# Nanobody changes against a STAS-like domain-containing protein from Lactococcus

Target, STAS-like domain-containing protein: MIVELTFKKSLSALAGYSYGEDIYTQQVESKLSNMTVGDKIIIKIPGHIEYLASSFVQGFFSKLIEKIGFTGIEKYVDIESSNENITKENVISKLFEGTRN

Starting nanobody, the first baseline: EVQLVESGGGLVQPGGSLRLSCAASGRTLSTFNVGWFRQAPGQEREFVALIEKSDGSTDYSDSAKGRFTISRDNAKNTVYLQMNSLKPEDTGVYFCAAIEDYNDGEQYWGQGTQVTVSS

Folding the sequences together gives this model.
Amino acid sequence: MIVELTFKKSLSALAGYSYGEDIYTQQVESKLSNMTVGDKIIIKIPGHIEYLASSFVQGFFSKLIEKIGFTGIEKYVDIESSNENITKENVISKLFEGTRN
Amino acid sequence: EVQLVESGGGLVQPGGSLRLSCAASGRTLSTFNVGWFRQAPGQEREFVALIEKSDGSTDYSDSAKGRFTISRDNAKNTVYLQMNSLKPEDTGVYFCAAIEDYNDGEQYWGQGTQVTVSS
């Protein structure tokens, strides 16, 4: 399943925990009802987005983590962007910033 | 509207230090997440450092960690980037950006300040 995120063209960086939560709720949550067991989610980030702050990433994934856990994110979620600096590895690493024991 | 003016760039030898300033007028920078980005000729603009509005948390690119420090002085409505242990690969135009948290927000960019690290 493909979810193409959209943002104002004037935005180059995404930040804010609550903003992350809002984007998930507005652009992703309703589309999850179309999923079957074992489906993968491909989240496409527009190429004009150059950076995602840890707060945004953590807020964005917060509800999905509650559903499928961190392991589920690694197994079922892919991140794609035409910007080479935005990769699954870079985005997923931000979920662990400030959360390690 | 907020206007941003970067300053503090210049020519410095490898291993040297510079402090960049991002001075704002129009609105207070404390209401924004503030980031530094850089661009070398022929390359894409890349993230360097960001200080978050909410709790003042800082984030750095891998290349900046341990060498650069972002800080905010609300009394002067200014954000700084202290750059230590500069390397030739740090050469580029450094831009500051004031970044709102909301979809209906705007991002504001300065004109940039040139940093050249060369012997």

Structures and outcomes here are all computed by a structure prediction model; no experiment has checked them. Residues are numbered sequentially along each chain shown.

## Step 1: N33Y + Q107L

Once N33Y + Q107L is introduced, the predicted interaction between this binder and the target weakens. The baseline stays as it is. In the baseline, N33 in CDR1 packs against target A15. Q107 in CDR3 lies along target L11, and its side chain hydrogen-bonds to the backbone of S12 and A13. The model doesn't settle on a placement for the variant, so its new contacts can't be read. Leucine's side chain can't form hydrogen bonds, which probably costs the link to that loop.

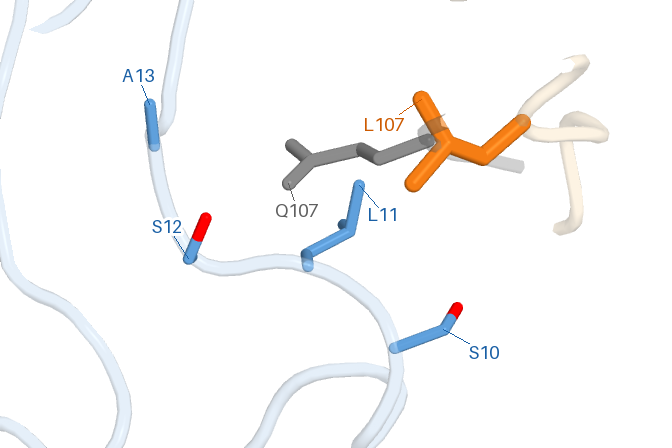
Close-up of Q107L near target residues S10, L11, S12 and A13, with the old side chain gray, the new one orange and the target's residues blue. Here and below, any dashes link polar atoms that lie close in one sampled model; the text counts only contacts that most of the models share.

## Step 2: E52N + D101F

Carrying E52N + D101F, the binder is predicted to be a much weaker binder than the baseline, which is kept. E52 in CDR2 hydrogen-bonds to target S55 and packs on it. D101 in CDR3 only grazes target A15, G16 and Y19. The variant has no reliable modelled placement. Both changes remove a negative charge, a plausible shared reason for the loss, though the pair can't be separated.

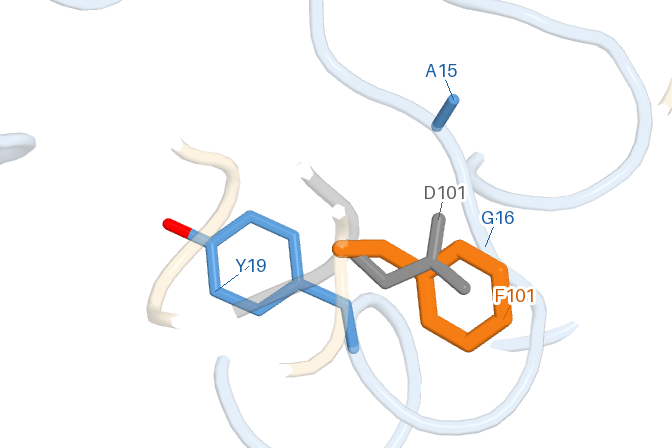
Close-up of D101F, with target residues A15, G16 and Y19.

## Step 3: E52T + Y102R

Should E52T + Y102R be made, recognition of the target is predicted to deteriorate, so the baseline is unchanged. E52 again gives up its place beside target S55, this time to threonine, which is polar but uncharged. Y102 in CDR3 has no lasting contact with the target in this baseline, so there is little there for arginine to lose. The variant's own position is uncertain. Losing the acid at 52 may matter here too.

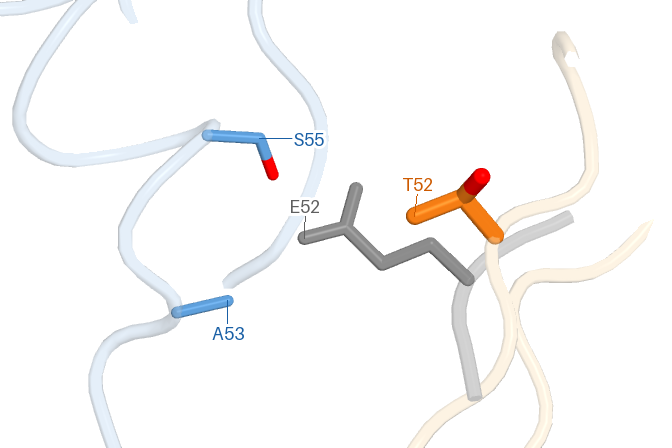
Close-up of E52T, with target residues A53 and S55.

## Step 4: D101I + Q107Y

The thing to know about D101I + Q107Y is that it is predicted to weaken the interaction with the target, and by a wide margin. The baseline stands. D101 swaps a charged side chain for a greasy one beside target A15, G16 and Y19. Q107 loses the amide that bonds to the backbone of target S12 and A13. Tyrosine is polar at its tip but much bulkier, and may not fit the same spot. No dependable pose shows where either new side chain goes.

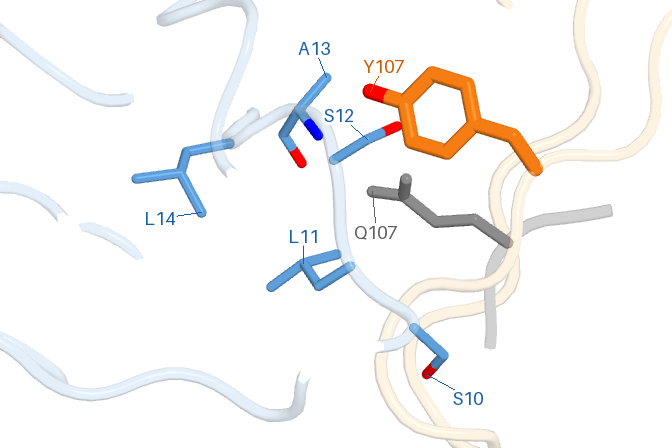
Close-up of Q107Y, with target residues S10, L11, S12, A13 and L14.

## Step 5: S54R + S57T + D59E + N103P

Once S54R + S57T + D59E + N103P is introduced, the predicted interaction between this binder and the target strengthens. All four changes carry forward into a new baseline.

In CDR2, D59 hydrogen-bonds to target Y51, packs on it and forms a salt bridge with K94. E59 keeps the Y51 bond but drops the salt bridge. In exchange it packs on target A53 and S54, and its side chain bonds to S54, including that residue's backbone. Glutamate keeps the charge and is one carbon longer, which may help it reach S54. Both acids sit uncomfortably near target E97.

In CDR3, N103 has no lasting contact, while P103 packs on target Y19. R54 only brushes Y17, and position 57 touches nothing steadily before or after. Q107 also gains a bond to S12. No single change can claim the credit.

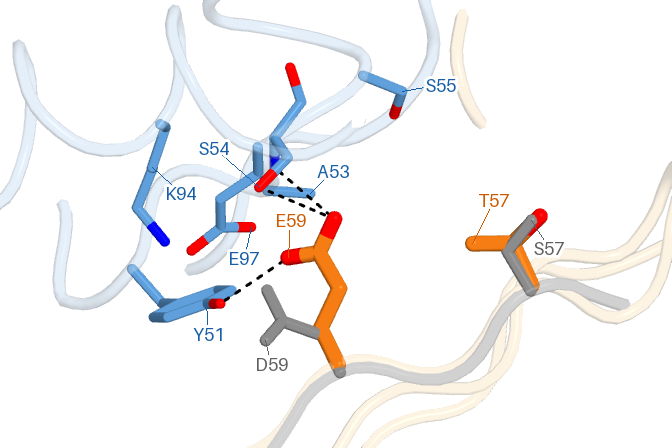
Close-up of D59E and S57T, with target residues Y51, A53, S54, S55, K94 and E97.

## Step 6: E52D + K53W

Carrying E52D + K53W, the binder is predicted to be a far stronger binder than the baseline. Both changes carry forward.

The direct contacts don't explain this. E52 hydrogen-bonds to target S55, whereas the shorter D52 merely grazes it. Position 53, also in CDR2, has no steady target contact as lysine or as tryptophan. The differences lie elsewhere: binder F37 now packs on target Y51, I99 on A13 and D101 on G16. Against that, E106 loses its salt bridge with K8 and its bond to S10, and Q107 loses its bond to the S12 side chain. The acid at 52 is at least preserved.

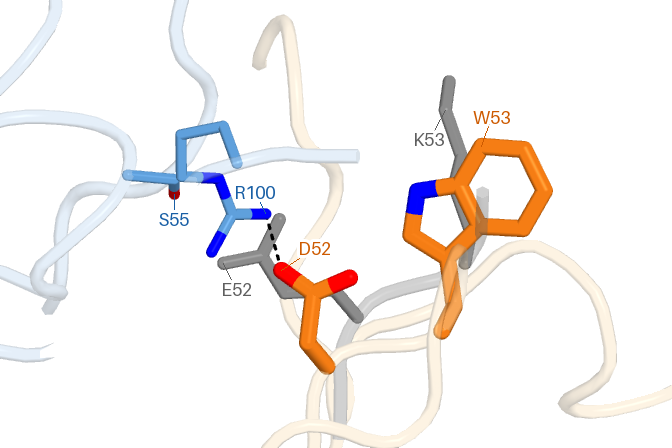
Close-up of E52D and K53W, with target residues S55 and R100.

## Step 7: D52R + E59P + Y102F + P103A

Should D52R + E59P + Y102F + P103A be made, recognition of the target is predicted to deteriorate badly. The baseline from step 6 remains. In it, E59 bonds to target Y51 and S54, Y102 packs on S18, Y19 and D22 and bonds to D22, and P103 packs on L11 and Y19. Proline can't replace the hydrogen bonds of E59's side chain, and phenylalanine lacks the hydroxyl of Y102. Either loss could contribute, but the variant's pose is unresolved.

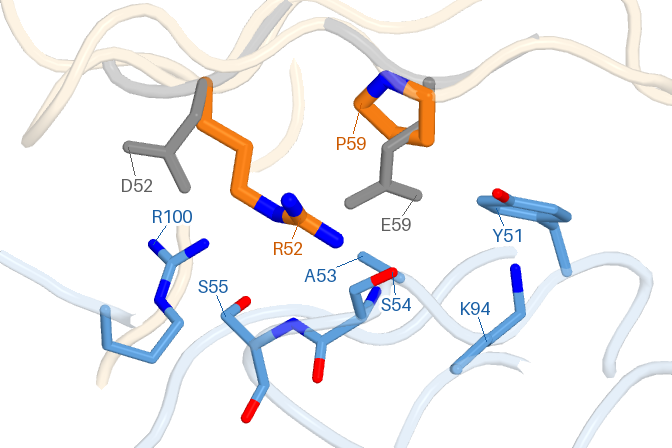
Close-up of E59P and D52R, the variant laid onto the earlier design's pose, with target residues Y51, A53, S54, S55, K94 and R100.

## Step 8: E59R + I99L + D101M + P103V

The thing to know about E59R + I99L + D101M + P103V is that it is predicted to weaken the interaction with the target greatly, leaving the baseline in place. E59R reverses the charge at a position bonded to target Y51 and S54, probably the harshest of the four changes. The CDR3 trio replaces side chains that pack on target A13 (I99), G16 (D101), and L11 and Y19 (P103). The variant can't be placed with confidence, so their separate effects stay unknown.

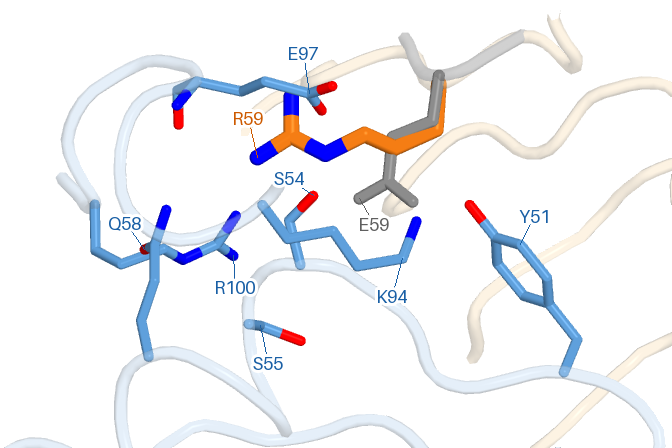
Close-up of E59R, the variant laid onto the earlier design's pose, with target residues Y51, S54, S55, Q58, K94, E97 and R100.

## Step 9: N33R + D52E + Y102R + P103G

Once N33R + D52E + Y102R + P103G is introduced, the predicted interaction between this binder and the target weakens sharply. The baseline holds. N33 and D52 only skim target A15 and S55, so the larger stakes are in CDR3. Arginine at 102 could in principle pair with target D22, but it gives up tyrosine's aromatic ring, and P103G removes the side chain that rests on L11 and Y19. That lost packing is a likely cause, though no clear pose confirms it.

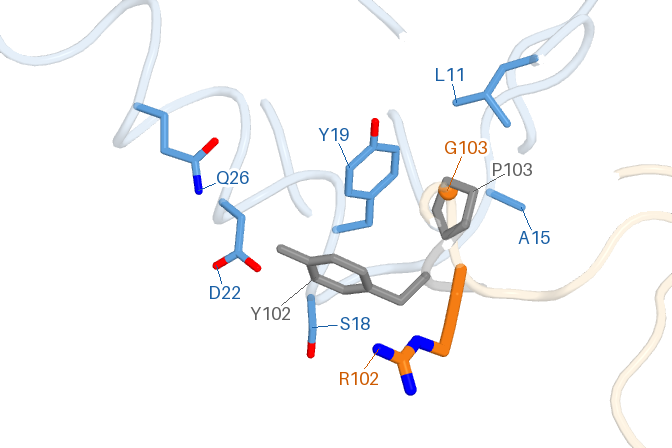
Close-up of Y102R and P103G, with target residues L11, A15, S18, Y19, D22 and Q26.

## Step 10: D55H + E100V

Carrying D55H + E100V, the binder is predicted to be a far weaker binder than the baseline, which is retained. D55 in CDR2 has no steady contact with the target, and E100 in CDR3 just grazes A15. Each change removes a negative charge, but the contacts don't explain so large a drop, and the variant's placement is unclear.

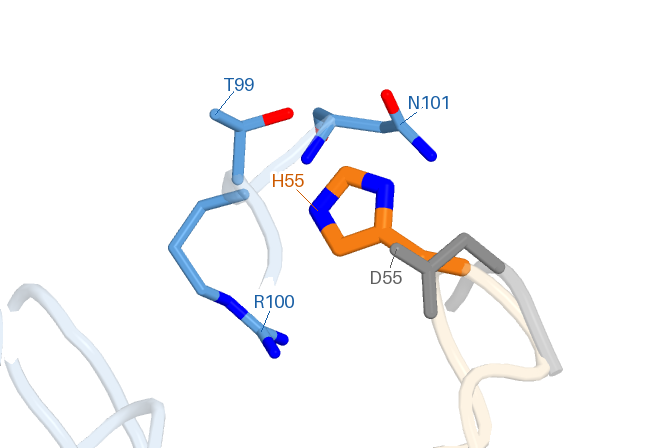
Close-up of D55H, the variant laid onto the earlier design's pose, with target residues T99, R100 and N101.

## Step 11: Y102G + G105K

Should Y102G + G105K be made, recognition of the target is predicted to deteriorate, and the baseline stays. Here the contacts can be read. Y102's packing on target S18, Y19 and D22 disappears, as does its bond to D22; G102 offers only a backbone-to-backbone hydrogen bond with A15. K105 grazes L11 just as G105 does. Binder D104 gains a salt bridge with K8, L50 packs on Y51 and D101 on A15, but P103 leaves L11. Losing the tyrosine side chain probably outweighs these gains.

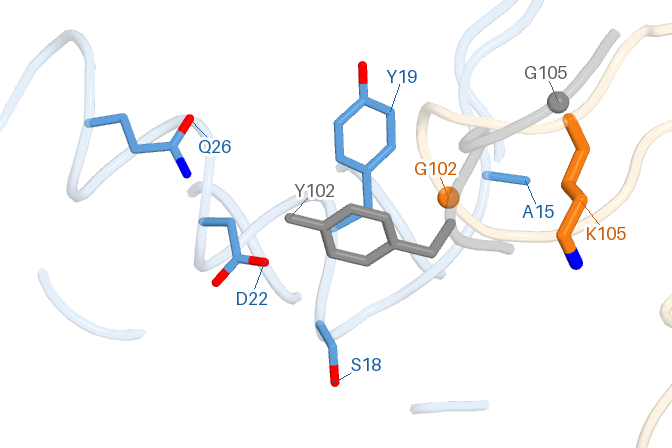
Close-up of Y102G and G105K, with target residues A15, S18, Y19, D22 and Q26.

## Step 12: D52F + D55Q + I99F + Y102I

The thing to know about D52F + D55Q + I99F + Y102I is that it is predicted to weaken the interaction with the target severely. The baseline is untouched. Isoleucine at 102 is greasy but has neither the ring that packs on target Y19 nor the hydroxyl, a likely loss. I99F enlarges a side chain resting on the small A13, while D52F and D55Q remove two acids from CDR2. The modelled pose is too uncertain to divide the blame.

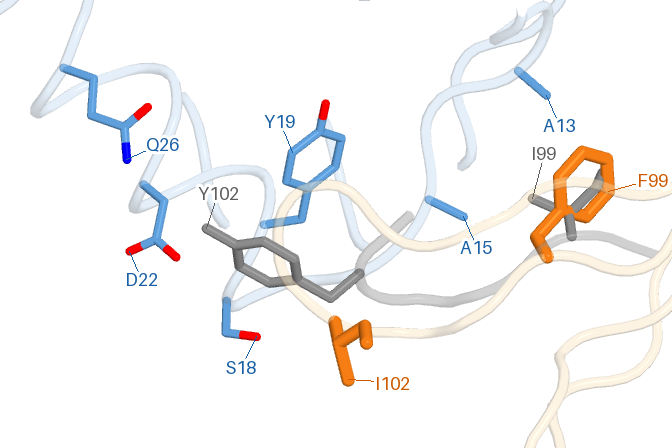
Close-up of Y102I and I99F, with target residues A13, A15, S18, Y19, D22 and Q26.

## Step 13: T58P + D101G

Once T58P + D101G is introduced, the predicted interaction between this binder and the target weakens markedly, and the baseline is kept. Position 58 in CDR2 has no steady contact before or after. D101 packs on target G16; G101, with no side chain, only skims A15 and Y19. Nearby, Y102 loses its bond to D22, and P103 comes off both L11 and Y19. N33 packing on A15 and a Q107 bond to S12 don't seem to compensate.

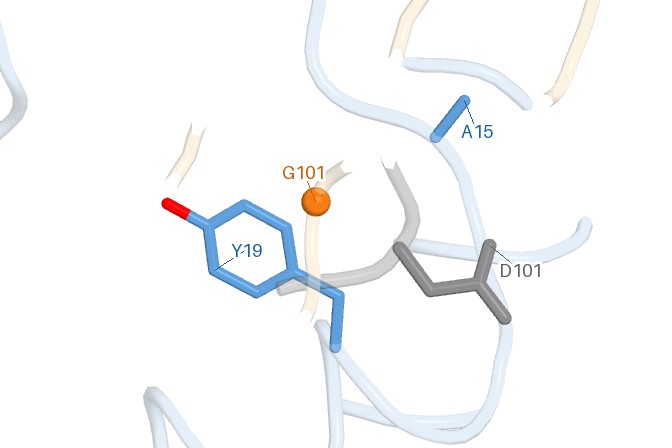
Close-up of D101G, the old binder laid onto the new pose, with target residues A15 and Y19.

## Step 14: D101G + Q107E

Carrying D101G + Q107E, the binder is predicted to be a much weaker binder than the baseline, which stands. E107 looks good locally: it keeps the packing on target L11 and the bonds to the backbone of S12 and A13, then adds packing on S12 and a bond to it. N33 and I99 also pack on A15. But G101 loses the G16 contact, and P103 again leaves L11 and Y19. That loss may dominate, although Q107E also adds a charge.

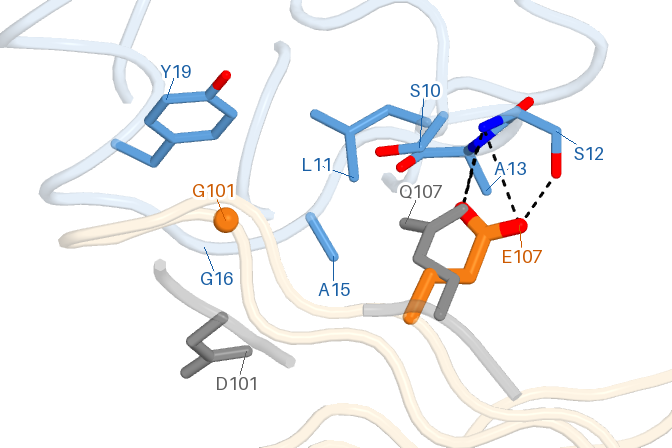
Close-up of Q107E and D101G, with target residues S10, L11, S12, A13, A15, G16 and Y19.

## Step 15: L50V + D55I + E100F + Y102E

Should L50V + D55I + E100F + Y102E be made, recognition of the target is predicted to deteriorate greatly. The baseline remains. The whole pose shifts. V50 packs on target Y51 and I55 on S54 and E97, while F100 still only grazes A15. E102 touches nothing steadily; its negative charge is probably unwelcome near target D22. Framework residue R45 loses its salt bridge with E50, F37 leaves Y51, and E59 loses its Y51 bond. F47's new contacts with E50 and N85 don't appear to make up for this.

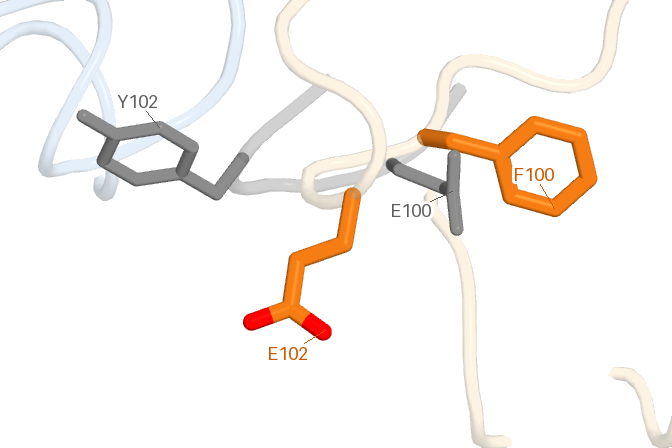
Close-up of Y102E and E100F, the old binder laid onto the new pose, with no target residue close enough to be drawn.

## Step 16: E59N + P103L

The thing to know about E59N + P103L is that it is predicted to weaken the interaction with the target by a large margin, so the baseline stays. Asparagine is polar but shorter and uncharged, and may not recover E59's bonds to target Y51 and S54. Leucine is greasy like proline but shaped differently where P103 meets L11 and Y19. With no trustworthy pose, the two can't be told apart.

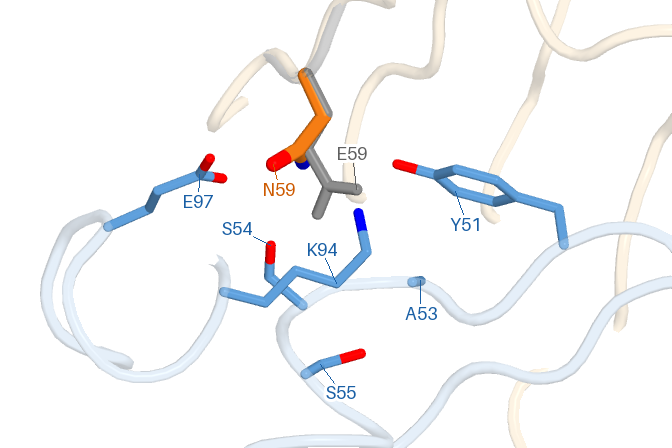
Close-up of E59N, the variant laid onto the earlier design's pose, with target residues Y51, A53, S54, S55, K94 and E97.

## Step 17: D55T + D104N

Once D55T + D104N is introduced, the predicted interaction between this binder and the target weakens considerably, and the baseline is kept. Position 55 has no steady contact either way. D104 in CDR3 skims target K8, and N104 skims K8 and Y19; losing a negative charge beside a lysine is unfavorable. The clearer losses are nearby: Y102 drops its packing on Y19 and its bond to D22, and I99 leaves A13. New contacts from N33, F37 and R45 don't offset them.

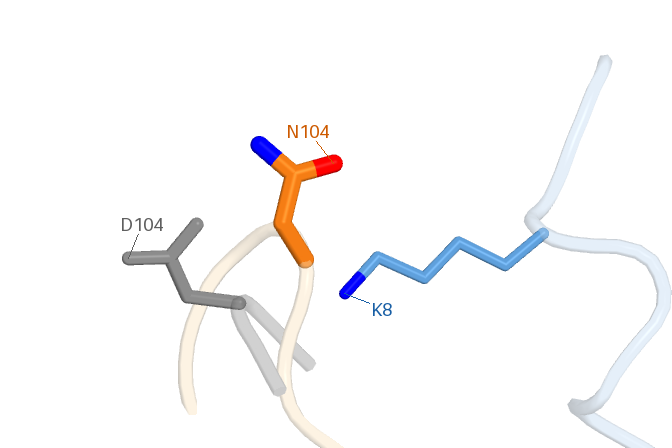
Close-up of D104N, the old binder laid onto the new pose, with target residue K8.

## Step 18: D104W + Q107V

Carrying D104W + Q107V, the binder is predicted to be a far weaker binder than the baseline, which is unchanged. Tryptophan replaces an acid near target K8 with a large neutral ring. Valine at 107 can still touch L11, but its side chain can't hydrogen-bond to the backbone of S12 and A13, a probable cost. The variant's pose isn't firm enough to weigh the two.

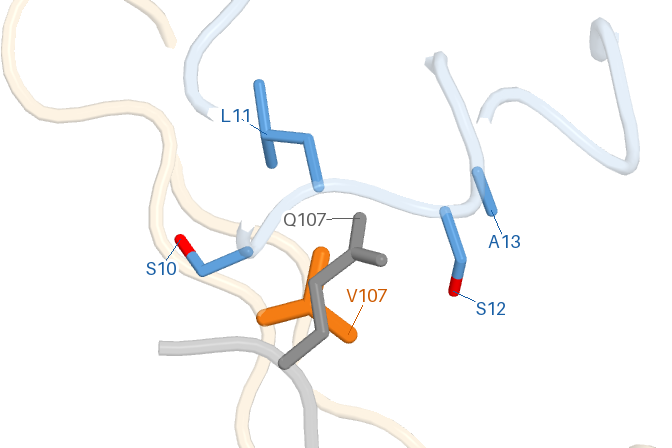
Close-up of Q107V, with target residues S10, L11, S12 and A13.

## The final design

The best design overall is the baseline set in step 6, carrying S54R + S57T + D59E + N103P + E52D + K53W. It is predicted to bind far more strongly than the start, with moderate confidence in its modelled interface.

Final nanobody: EVQLVESGGGLVQPGGSLRLSCAASGRTLSTFNVGWFRQAPGQEREFVALIDWRDGTTEYSDSAKGRFTISRDNAKNTVYLQMNSLKPEDTGVYFCAAIEDYPDGEQYWGQGTQVTVSS

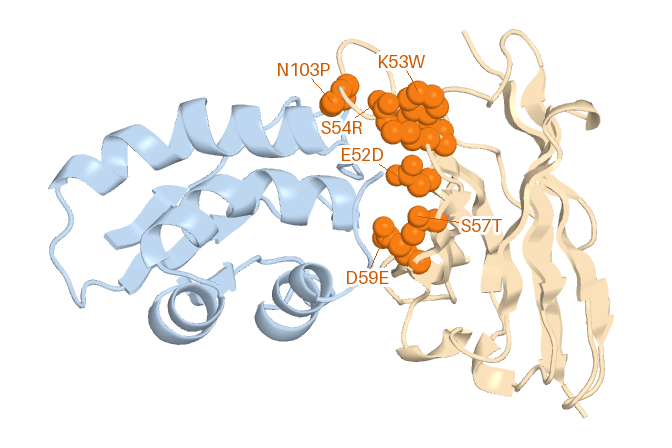
The whole final complex, with the target pale blue, the binder pale orange and the side chains that differ from the start shown as orange spheres.

## What this target wants from a binder

The predictions favor a CDR3 that fits closely along target residues 11 to 22. Position 102 wants tyrosine, for its ring against S18 and Y19 and its bond to D22; arginine, phenylalanine, glycine, isoleucine and glutamate all fare worse, though always alongside other changes. Position 107 wants a side chain that can bond to the S12 and A13 backbone while lying on L11. Glutamine does this; glutamate does too, but its only test includes D101G.

Proline at 103 and aspartate at 101 are best left alone, as is isoleucine at 99. The evidence is shared: 103 never changes without 59 or 102 changing too, and 101 always has a partner.

In CDR2, position 59 wants an acid that reaches Y51 and S54. Proline, arginine and asparagine fare worse there, but each arrives with a change at 103. Position 52 seems to prefer an acid, even one that barely meets S55. D55 also appears worth keeping, for reasons the contacts don't show. In the framework, F37 and F47 pack on Y51, and R45 pairs with E50.

What to avoid, on these predictions, is greasy or oversized side chains at 101 and 107, acids beside D22, and the loss of acids near K8. E44 near target E84 and E59 near E97 remain like-charge blemishes in the final design. Because every step combines changes, testing them singly would be the clearest way to sharpen these lessons.